# Substitutions in an antibody Fv against a Citricoccus cytoplasmic protein

The target is a cytoplasmic protein from Citricoccus.

Target sequence: MSQDPTETDGDLYATIFENEKVRVLEYRDTPGTRTHKHHHGDSLMVTLSDFQREITVAGSTRPVPLAANQVQWLPAQDHVGHNVGTTDTHVLFVELK

Starting Fv, numbered sequentially along each chain: VH: QVQLVQSGAEVKKPGASVKVSCKASGYSSNFLATHWVRQAPGQGLEWIGKIRPYHDIAHFNQKFEDRATLTVDRSTSTVYMELSSLRSEDTAVYYCAKRSEASLGYWGQGTTVTVSS VL: DIQMTQSPSSLSASVGDRVTITCRTSGNIDDALAWYQQKPGKAPKLLIYNADNLEDAVPSRFSGSGSGTDYTLTISSLQPEDFATYYCQHNGSEPRTFGGGTKVEIK

Predicted starting complex, target first:
């Protein structure tokens, strides 16, 4: 069984590009959406909307409020995401292979 | 409030097709998947598949892959499930469902499909 | 496909009893498990998601627990309105299979 986000939350995560160097996932949700626990590899996260999320890693929850058009490094992790804001989440994950 | 309203009951003969609609109201997202689940009389729940309106990509339980089709009309927020080459064992109540937070929190009222010779 | 083994298939209990229903999966689903209640002629109603999160407006007498491949739904004090069939469902992969159901009958 895979912990890949496209398996656990395939209605939220879609692969929009893939080659031997990268996989690009598009993630979209709405206020109140909570994911299942899933694994991200090392990736660049590119925000396409303003949002307020909570991210739970190993039982610890942190707020992640971000503006649109930001780029952040996301180190490999297992987490649950939860949209606690009033706007949709729209993010690209550029995963490095 | 979110409501999923399905089309009415159908009676079909073996070999025919049926098309069931599911219209969402009060559900603001146009991109989240609609799932289909059926339940034969006296039996458990069986996941048929889902369609994700963004990209119009459908995924199916392998059991139904050759006979089921899912389509979306975004202008009316309506999803259609079509099952072809009907058999008596396809007699069931067919439900549509959508995600609340993490799991299927919103369900249609169900559509009874009866396949009899 | 991940198989879901739900037990017992039925049980009888009195109002006020503590009831437990178990769901075992053929592979690790990493807490991606939901519990549903279904009454005759009605659509399933979501009770629990992500193994132990209570859906909004569900009475606190319902709780979920477990991890990996073994999960439990508990009704701490059974009420007459809890007569129903209960199903587990995994969301770890596709297809999203359901357990076989547990019919709870109240004496």

All structures and outcomes are model predictions, so experiments might show otherwise.

## Mutant 1

With light glycine 92 to tyrosine and light arginine 96 to tyrosine, the Fv is predicted to outperform the starting design. Light Tyr92 rests against target Gln3, whereas glycine only grazed target Glu7 and Thr8. Light Tyr96 keeps arginine's hydrogen bond to the target Glu7 backbone. The added packing may help, but neither substitution is isolated. This mutant becomes the parent.

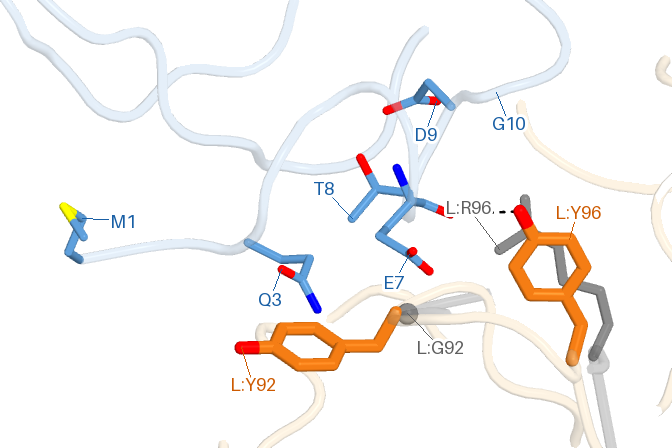
Light Tyr92 and Tyr96 near target Gln3 and Glu7, with old side chains gray, new ones orange and target residues blue. Throughout, dashed lines are the polar contacts of just the one model drawn; the text follows the consensus of the predictions, so the two can differ.

## Mutant 2

Following heavy serine 29 to glutamate and light asparagine 91 to lysine, the complex shows impaired predicted binding. Heavy Glu29 gains a hydrogen bond to target Thr30, and light Lys91 still meets target His36. However, heavy His35 loses its hydrogen bond to target Asp11, and heavy Ala102 its packing against target Arg34, possibly outweighing the gain. The parent stays.

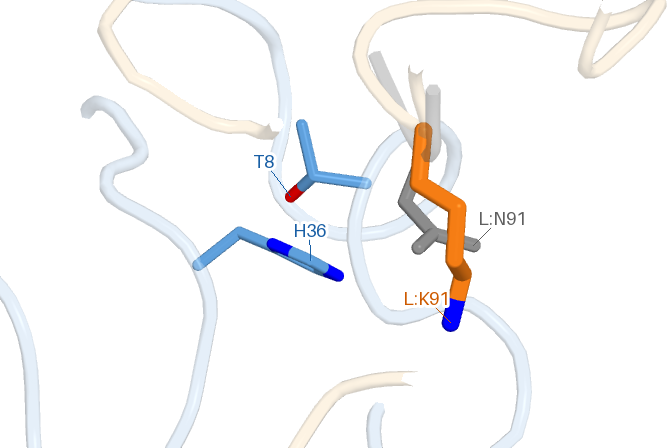
Light asparagine 91 to lysine, near target Thr8 and His36.

## Mutant 3

Carrying heavy alanine 102 to tryptophan, the Fv is predicted to bind far worse than the parent. Alanine fits against target Arg34 while its backbone hydrogen-bonds to target His36. The mutant cannot be placed reliably, so crowding by the indole is only an inference. Alanine is retained.

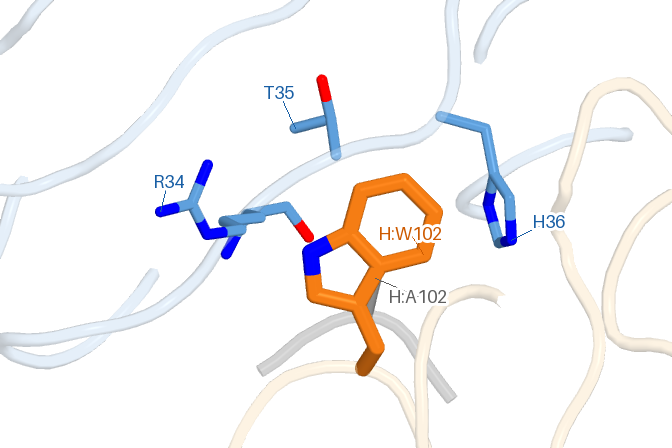
Heavy alanine 102 to tryptophan, near target Arg34 and His36.

## Mutant 4

Heavy lysine 50 to arginine likely favors complex formation, according to the model. Lysine's salt bridge to target Asp11 gives way to packing against target Gly10 and Asp11 and a hydrogen bond to the Gly10 backbone, which the flat guanidinium group may suit. Heavy Arg52 gains a salt bridge to target Glu26, while light Asp31 loses one to target Lys37. Arginine is carried forward.

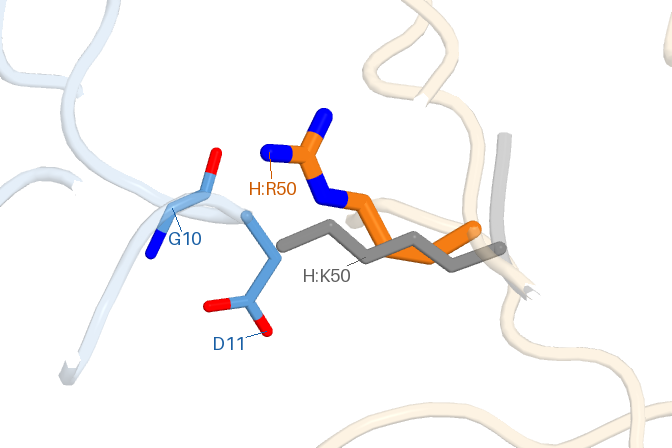
Heavy lysine 50 to arginine, near target Gly10 and Asp11.

## Mutant 5

Benchmarked against the parent, heavy arginine 50 to tryptophan with light glutamate 94 to arginine ranks higher for predicted binding. Heavy Trp50 covers target Gly10 and Asp11 without the hydrogen bond. Light Arg94 keeps a backbone hydrogen bond to target Glu7, adding a salt bridge there and a hydrogen bond to the target Thr6 backbone. Light Asp31 regains its salt bridge. Broad packing and removal of an acid near target Glu7 could both contribute, and both substitutions enter the parent.

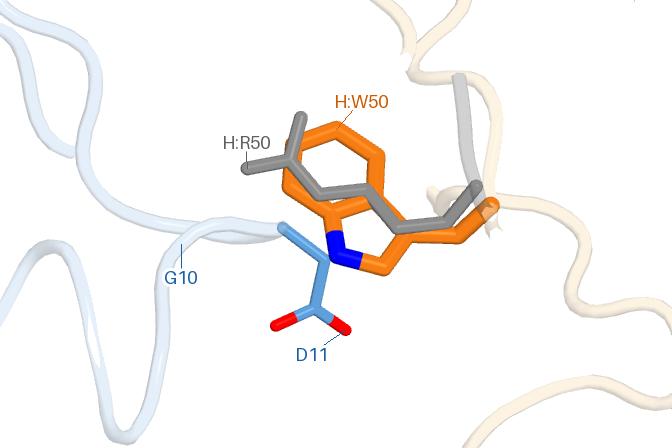
Heavy arginine 50 to tryptophan, near target Gly10 and Asp11.

## Mutant 6

Heavy tryptophan 50 to lysine with light tyrosine 96 to arginine appears to be a loss for modelled binding. Heavy Lys50 scarcely reaches target Gly10 and Asp11, while light Arg96 hydrogen-bonds to the backbones of target Glu7 and Thr8. Lost tryptophan packing is a plausible cause. Neither reversion is kept.

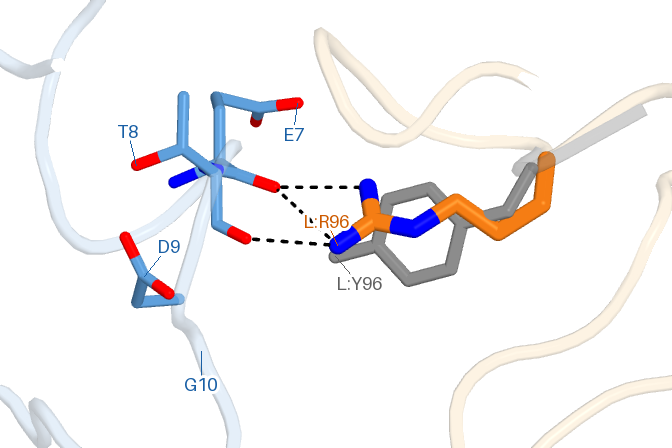
Light tyrosine 96 to arginine, near target Glu7 and Thr8.

## Mutant 7

Assessed with heavy tyrosine 54 to glutamate and light aspartate 31 to glutamate, the Fv is predicted to perform like the parent. Heavy Glu54 adds a salt bridge to the existing packing against target Arg28, perhaps offset by repulsion from target Glu26. Light Glu31 preserves the salt bridge to target Lys37. The parent stands.

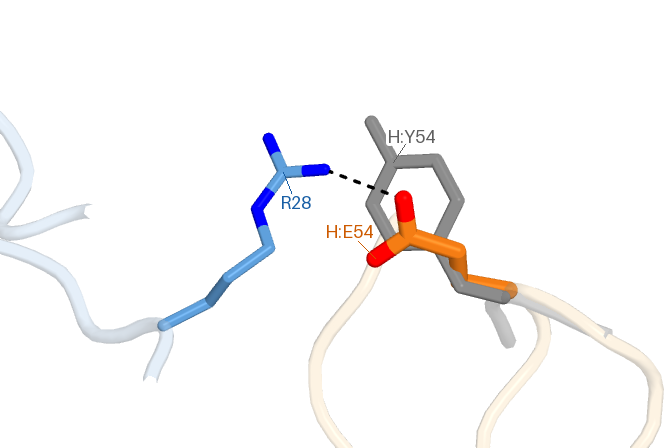
Heavy tyrosine 54 to glutamate, near target Arg28.

## Mutant 8

Following heavy tryptophan 50 to lysine and heavy glutamate 101 to tyrosine, computed binding is impaired. Heavy Lys50 trades packing for a salt bridge to target Asp11. Heavy Tyr101 meets target Gly32 and keeps the backbone hydrogen bond to target Arg34, but forfeits that salt bridge. Light Asp30 and Asp31 also lose theirs to target Lys37. Any of these losses may matter, and the pair is dropped.

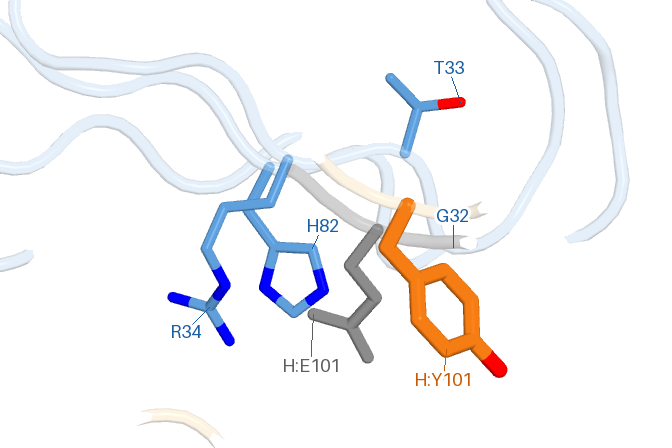
Heavy glutamate 101 to tyrosine, near target Gly32 and Arg34.

## Mutant 9

Carrying heavy isoleucine 57 to glutamine, the Fv is expected to bind like the parent. Both side chains merely brush target Ala14, suggesting a peripheral position. New hydrogen bonds from heavy Arg52 to the target backbone bring no evident benefit, and isoleucine stays.

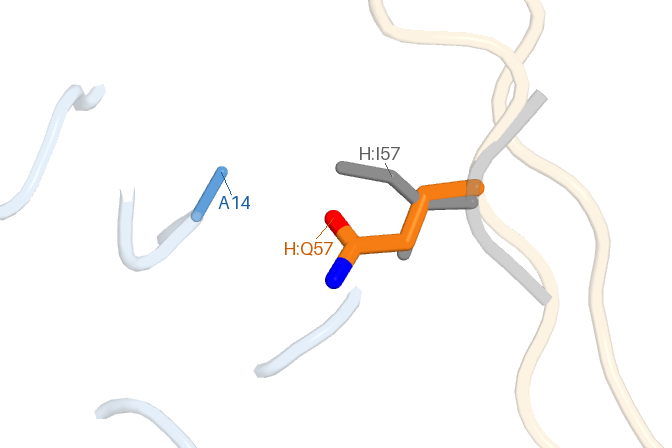
Heavy isoleucine 57 to glutamine, near target Ala14.

## Mutant 10

Heavy arginine 99 to tyrosine with light tyrosine 49 to serine is predicted to disfavor complex formation. Heavy Arg99 forms salt bridges to target Asp9 and Asp11, lies against target Leu12 and hydrogen-bonds to the target Arg34 backbone. Tyrosine offers only packing against target His36. Light Ser49, in the framework, gives up contact with target Arg34. Either loss could be responsible, and the parent is retained.

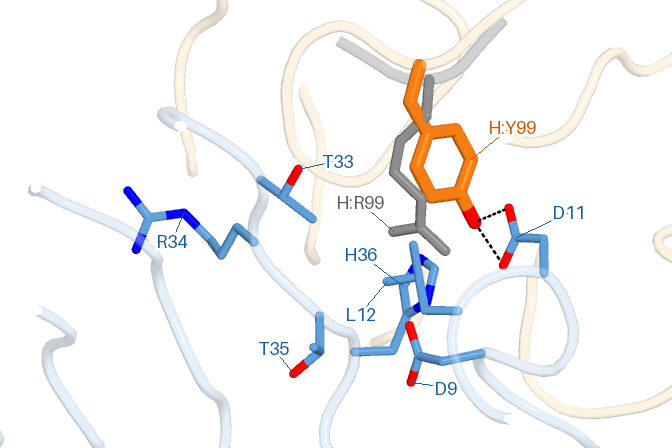
Heavy arginine 99 to tyrosine, near target Asp9, Asp11 and His36.

## Mutant 11

Against the parent, heavy serine 28 to aspartate with heavy arginine 99 to asparagine ranks lower for predicted binding. Heavy position 28 hardly engages target Thr30 either way. Heavy Asn99 replaces arginine's network with a hydrogen bond to target Asp11, so lost charge and reach are the likelier cause. Neither substitution is kept.

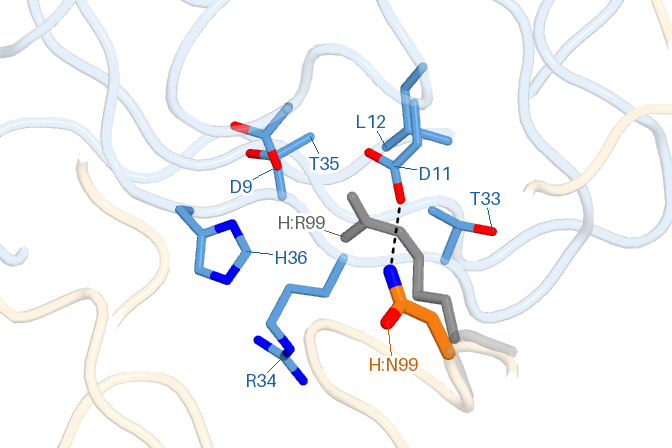
Heavy arginine 99 to asparagine, near target Asp9 and Asp11.

## Mutant 12

Heavy serine 28 to tyrosine with heavy tryptophan 50 to isoleucine reads as a loss for computed binding. Heavy Tyr28 reaches across target Thr30, Pro31 and Asp88, hydrogen-bonding to the last. The smaller heavy Ile50 retains target Asp11 but loses Gly10, and light Asp31 loses its salt bridge. These losses may outweigh the new contacts, and the parent stays.

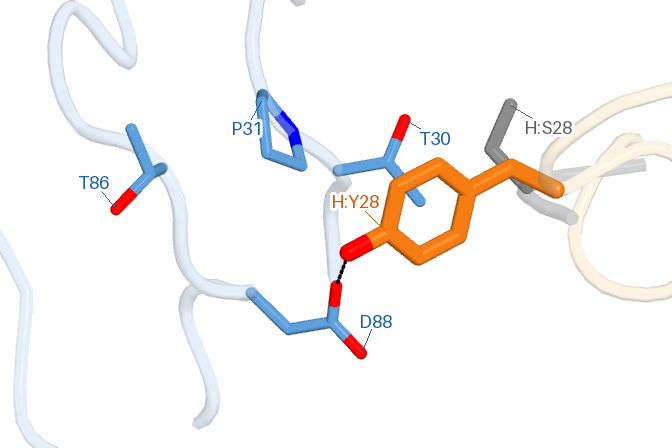
Heavy serine 28 to tyrosine, near target Thr30, Pro31 and Asp88.

## Mutant 13

Assessed with heavy tyrosine 54 to serine and light tyrosine 96 to leucine, the Fv is predicted to roughly match the parent. Packing against target Arg28 and a hydrogen bond to the target Glu7 backbone disappear, while heavy Ser28 gains a hydrogen bond to target Thr30. Neither tyrosine seems essential, although both are retained.

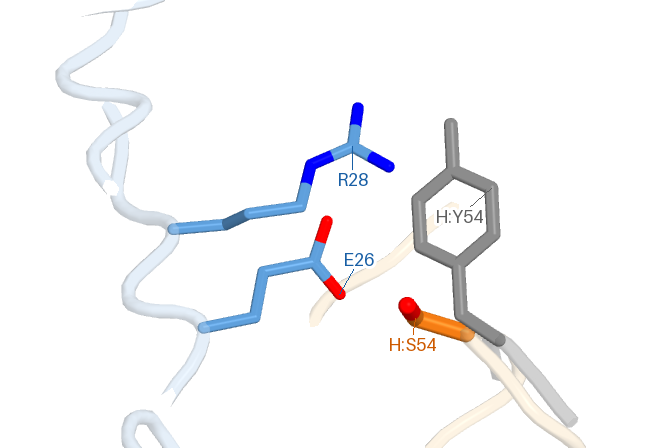
Heavy tyrosine 54 to serine, near target Glu26 and Arg28.

## Mutant 14

Following heavy phenylalanine 31 to tryptophan and light arginine 94 to tyrosine, modelled binding is essentially unchanged. Heavy Trp31 exchanges packing against target Thr30 for Arg28 and hydrogen-bonds to target Asp88. Light Tyr94 keeps the backbone hydrogen bonds, with packing replacing the salt bridge to target Glu7. These exchanges may balance, and neither is adopted.

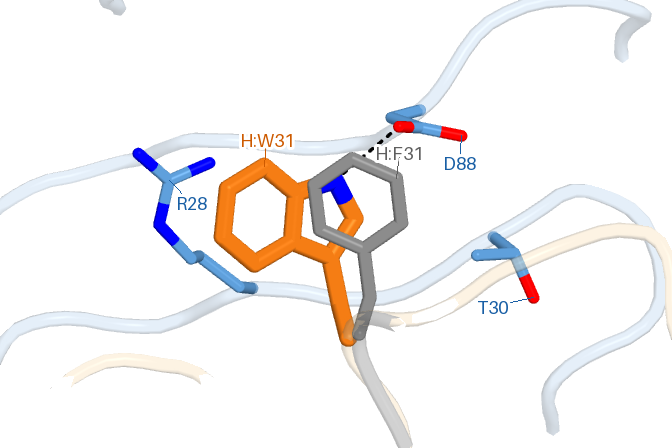
Heavy phenylalanine 31 to tryptophan, near target Arg28, Thr30 and Asp88.

## Mutant 15

Carrying heavy serine 28 to tyrosine alone, the Fv is predicted to bind like the parent. Here tyrosine, like serine, only skims target Thr30. Its broader contacts in mutant 12 do not recur, and its neutrality points to heavy Ile50 as that mutant's liability. Serine stays.

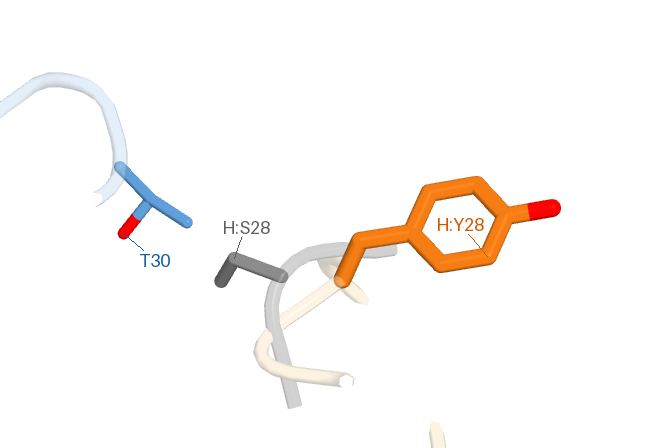
Heavy serine 28 to tyrosine, near target Thr30.

## Mutant 16

Heavy alanine 102 to phenylalanine with heavy serine 103 to tryptophan is predicted to strongly disfavor complex formation. Heavy Phe102 still meets target Arg34 but loses the backbone hydrogen bond to target His36, and heavy Trp103 makes only glancing contacts. Light Asp30 and Asp31 lose contacts with target Lys37. As in mutant 3, bulk in this loop may disturb the fit. The parent stands.

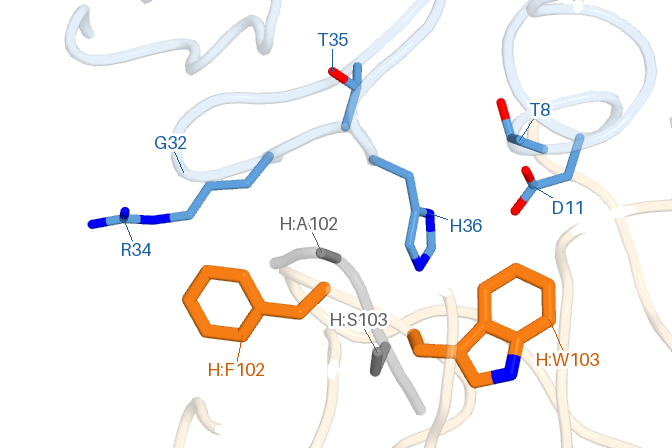
Heavy alanine 102 to phenylalanine and serine 103 to tryptophan, near target Arg34 and His36.

## Mutant 17

Benchmarked against the parent, heavy leucine 32 to valine with heavy arginine 99 to phenylalanine ranks far lower for predicted binding. No reliable arrangement emerges, so new contacts cannot explain the result. Heavy Leu32 has only marginal target contacts, making loss of the arginine network the likelier cause, though valine may contribute. Neither is kept.

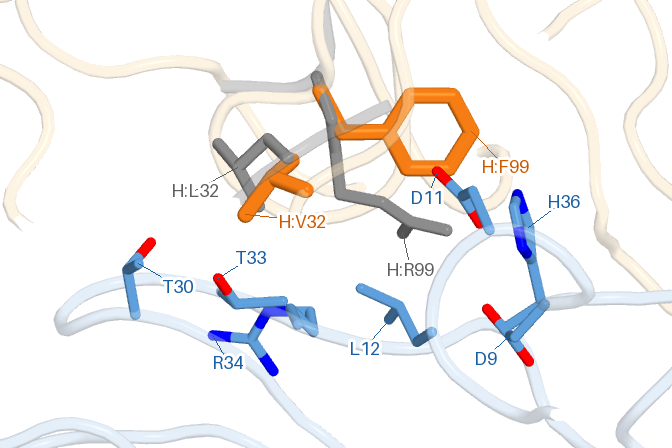
Heavy leucine 32 to valine and arginine 99 to phenylalanine, near target Asp9, Asp11 and Leu12.

## Final design and target preferences

The best design is mutant 5, carrying heavy Trp50 and light Tyr92, Arg94 and Tyr96. It is predicted to bind far better than the starting Fv, with a confidently modelled interface.

Final sequence: VH: QVQLVQSGAEVKKPGASVKVSCKASGYSSNFLATHWVRQAPGQGLEWIGWIRPYHDIAHFNQKFEDRATLTVDRSTSTVYMELSSLRSEDTAVYYCAKRSEASLGYWGQGTTVTVSS VL: DIQMTQSPSSLSASVGDRVTITCRTSGNIDDALAWYQQKPGKAPKLLIYNADNLEDAVPSRFSGSGSGTDYTLTISSLQPEDFATYYCQHNYSRPYTFGGGTKVEIK

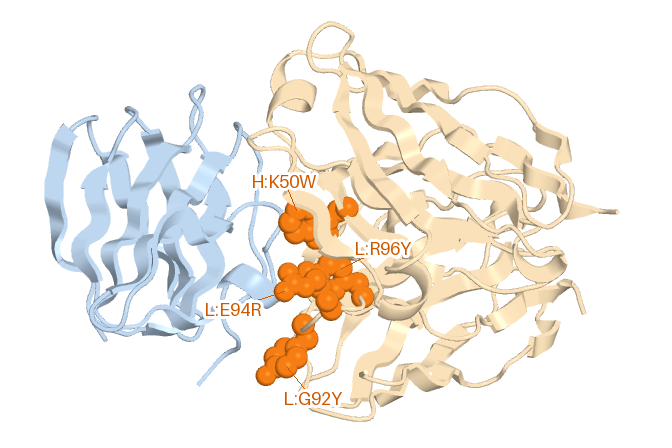
The final complex, with the target pale blue, the Fv pale orange and side chains that differ from the start as orange spheres.

The predictions favor a long, positive side chain at heavy 99 to pair with target Asp9 and Asp11, and a broad, flat one at heavy 50 to cover target Gly10 and Asp11. They also favor a small residue at heavy 102, beside target Arg34 and His36. The preferred design keeps acids at heavy 101 for target Arg34 and at light 30 and 31 for target Lys37. Near the target's N-terminus, it has tyrosine at light 92 and a non-acidic residue at light 94, although neither is tested alone.

Heavy 28, 31, 54 and 57 appear tolerant, with no gain from the substitutions tried. The predictions argue against bulky aromatics at heavy 102, neutral replacements for heavy Arg99, and lysine or isoleucine at heavy 50.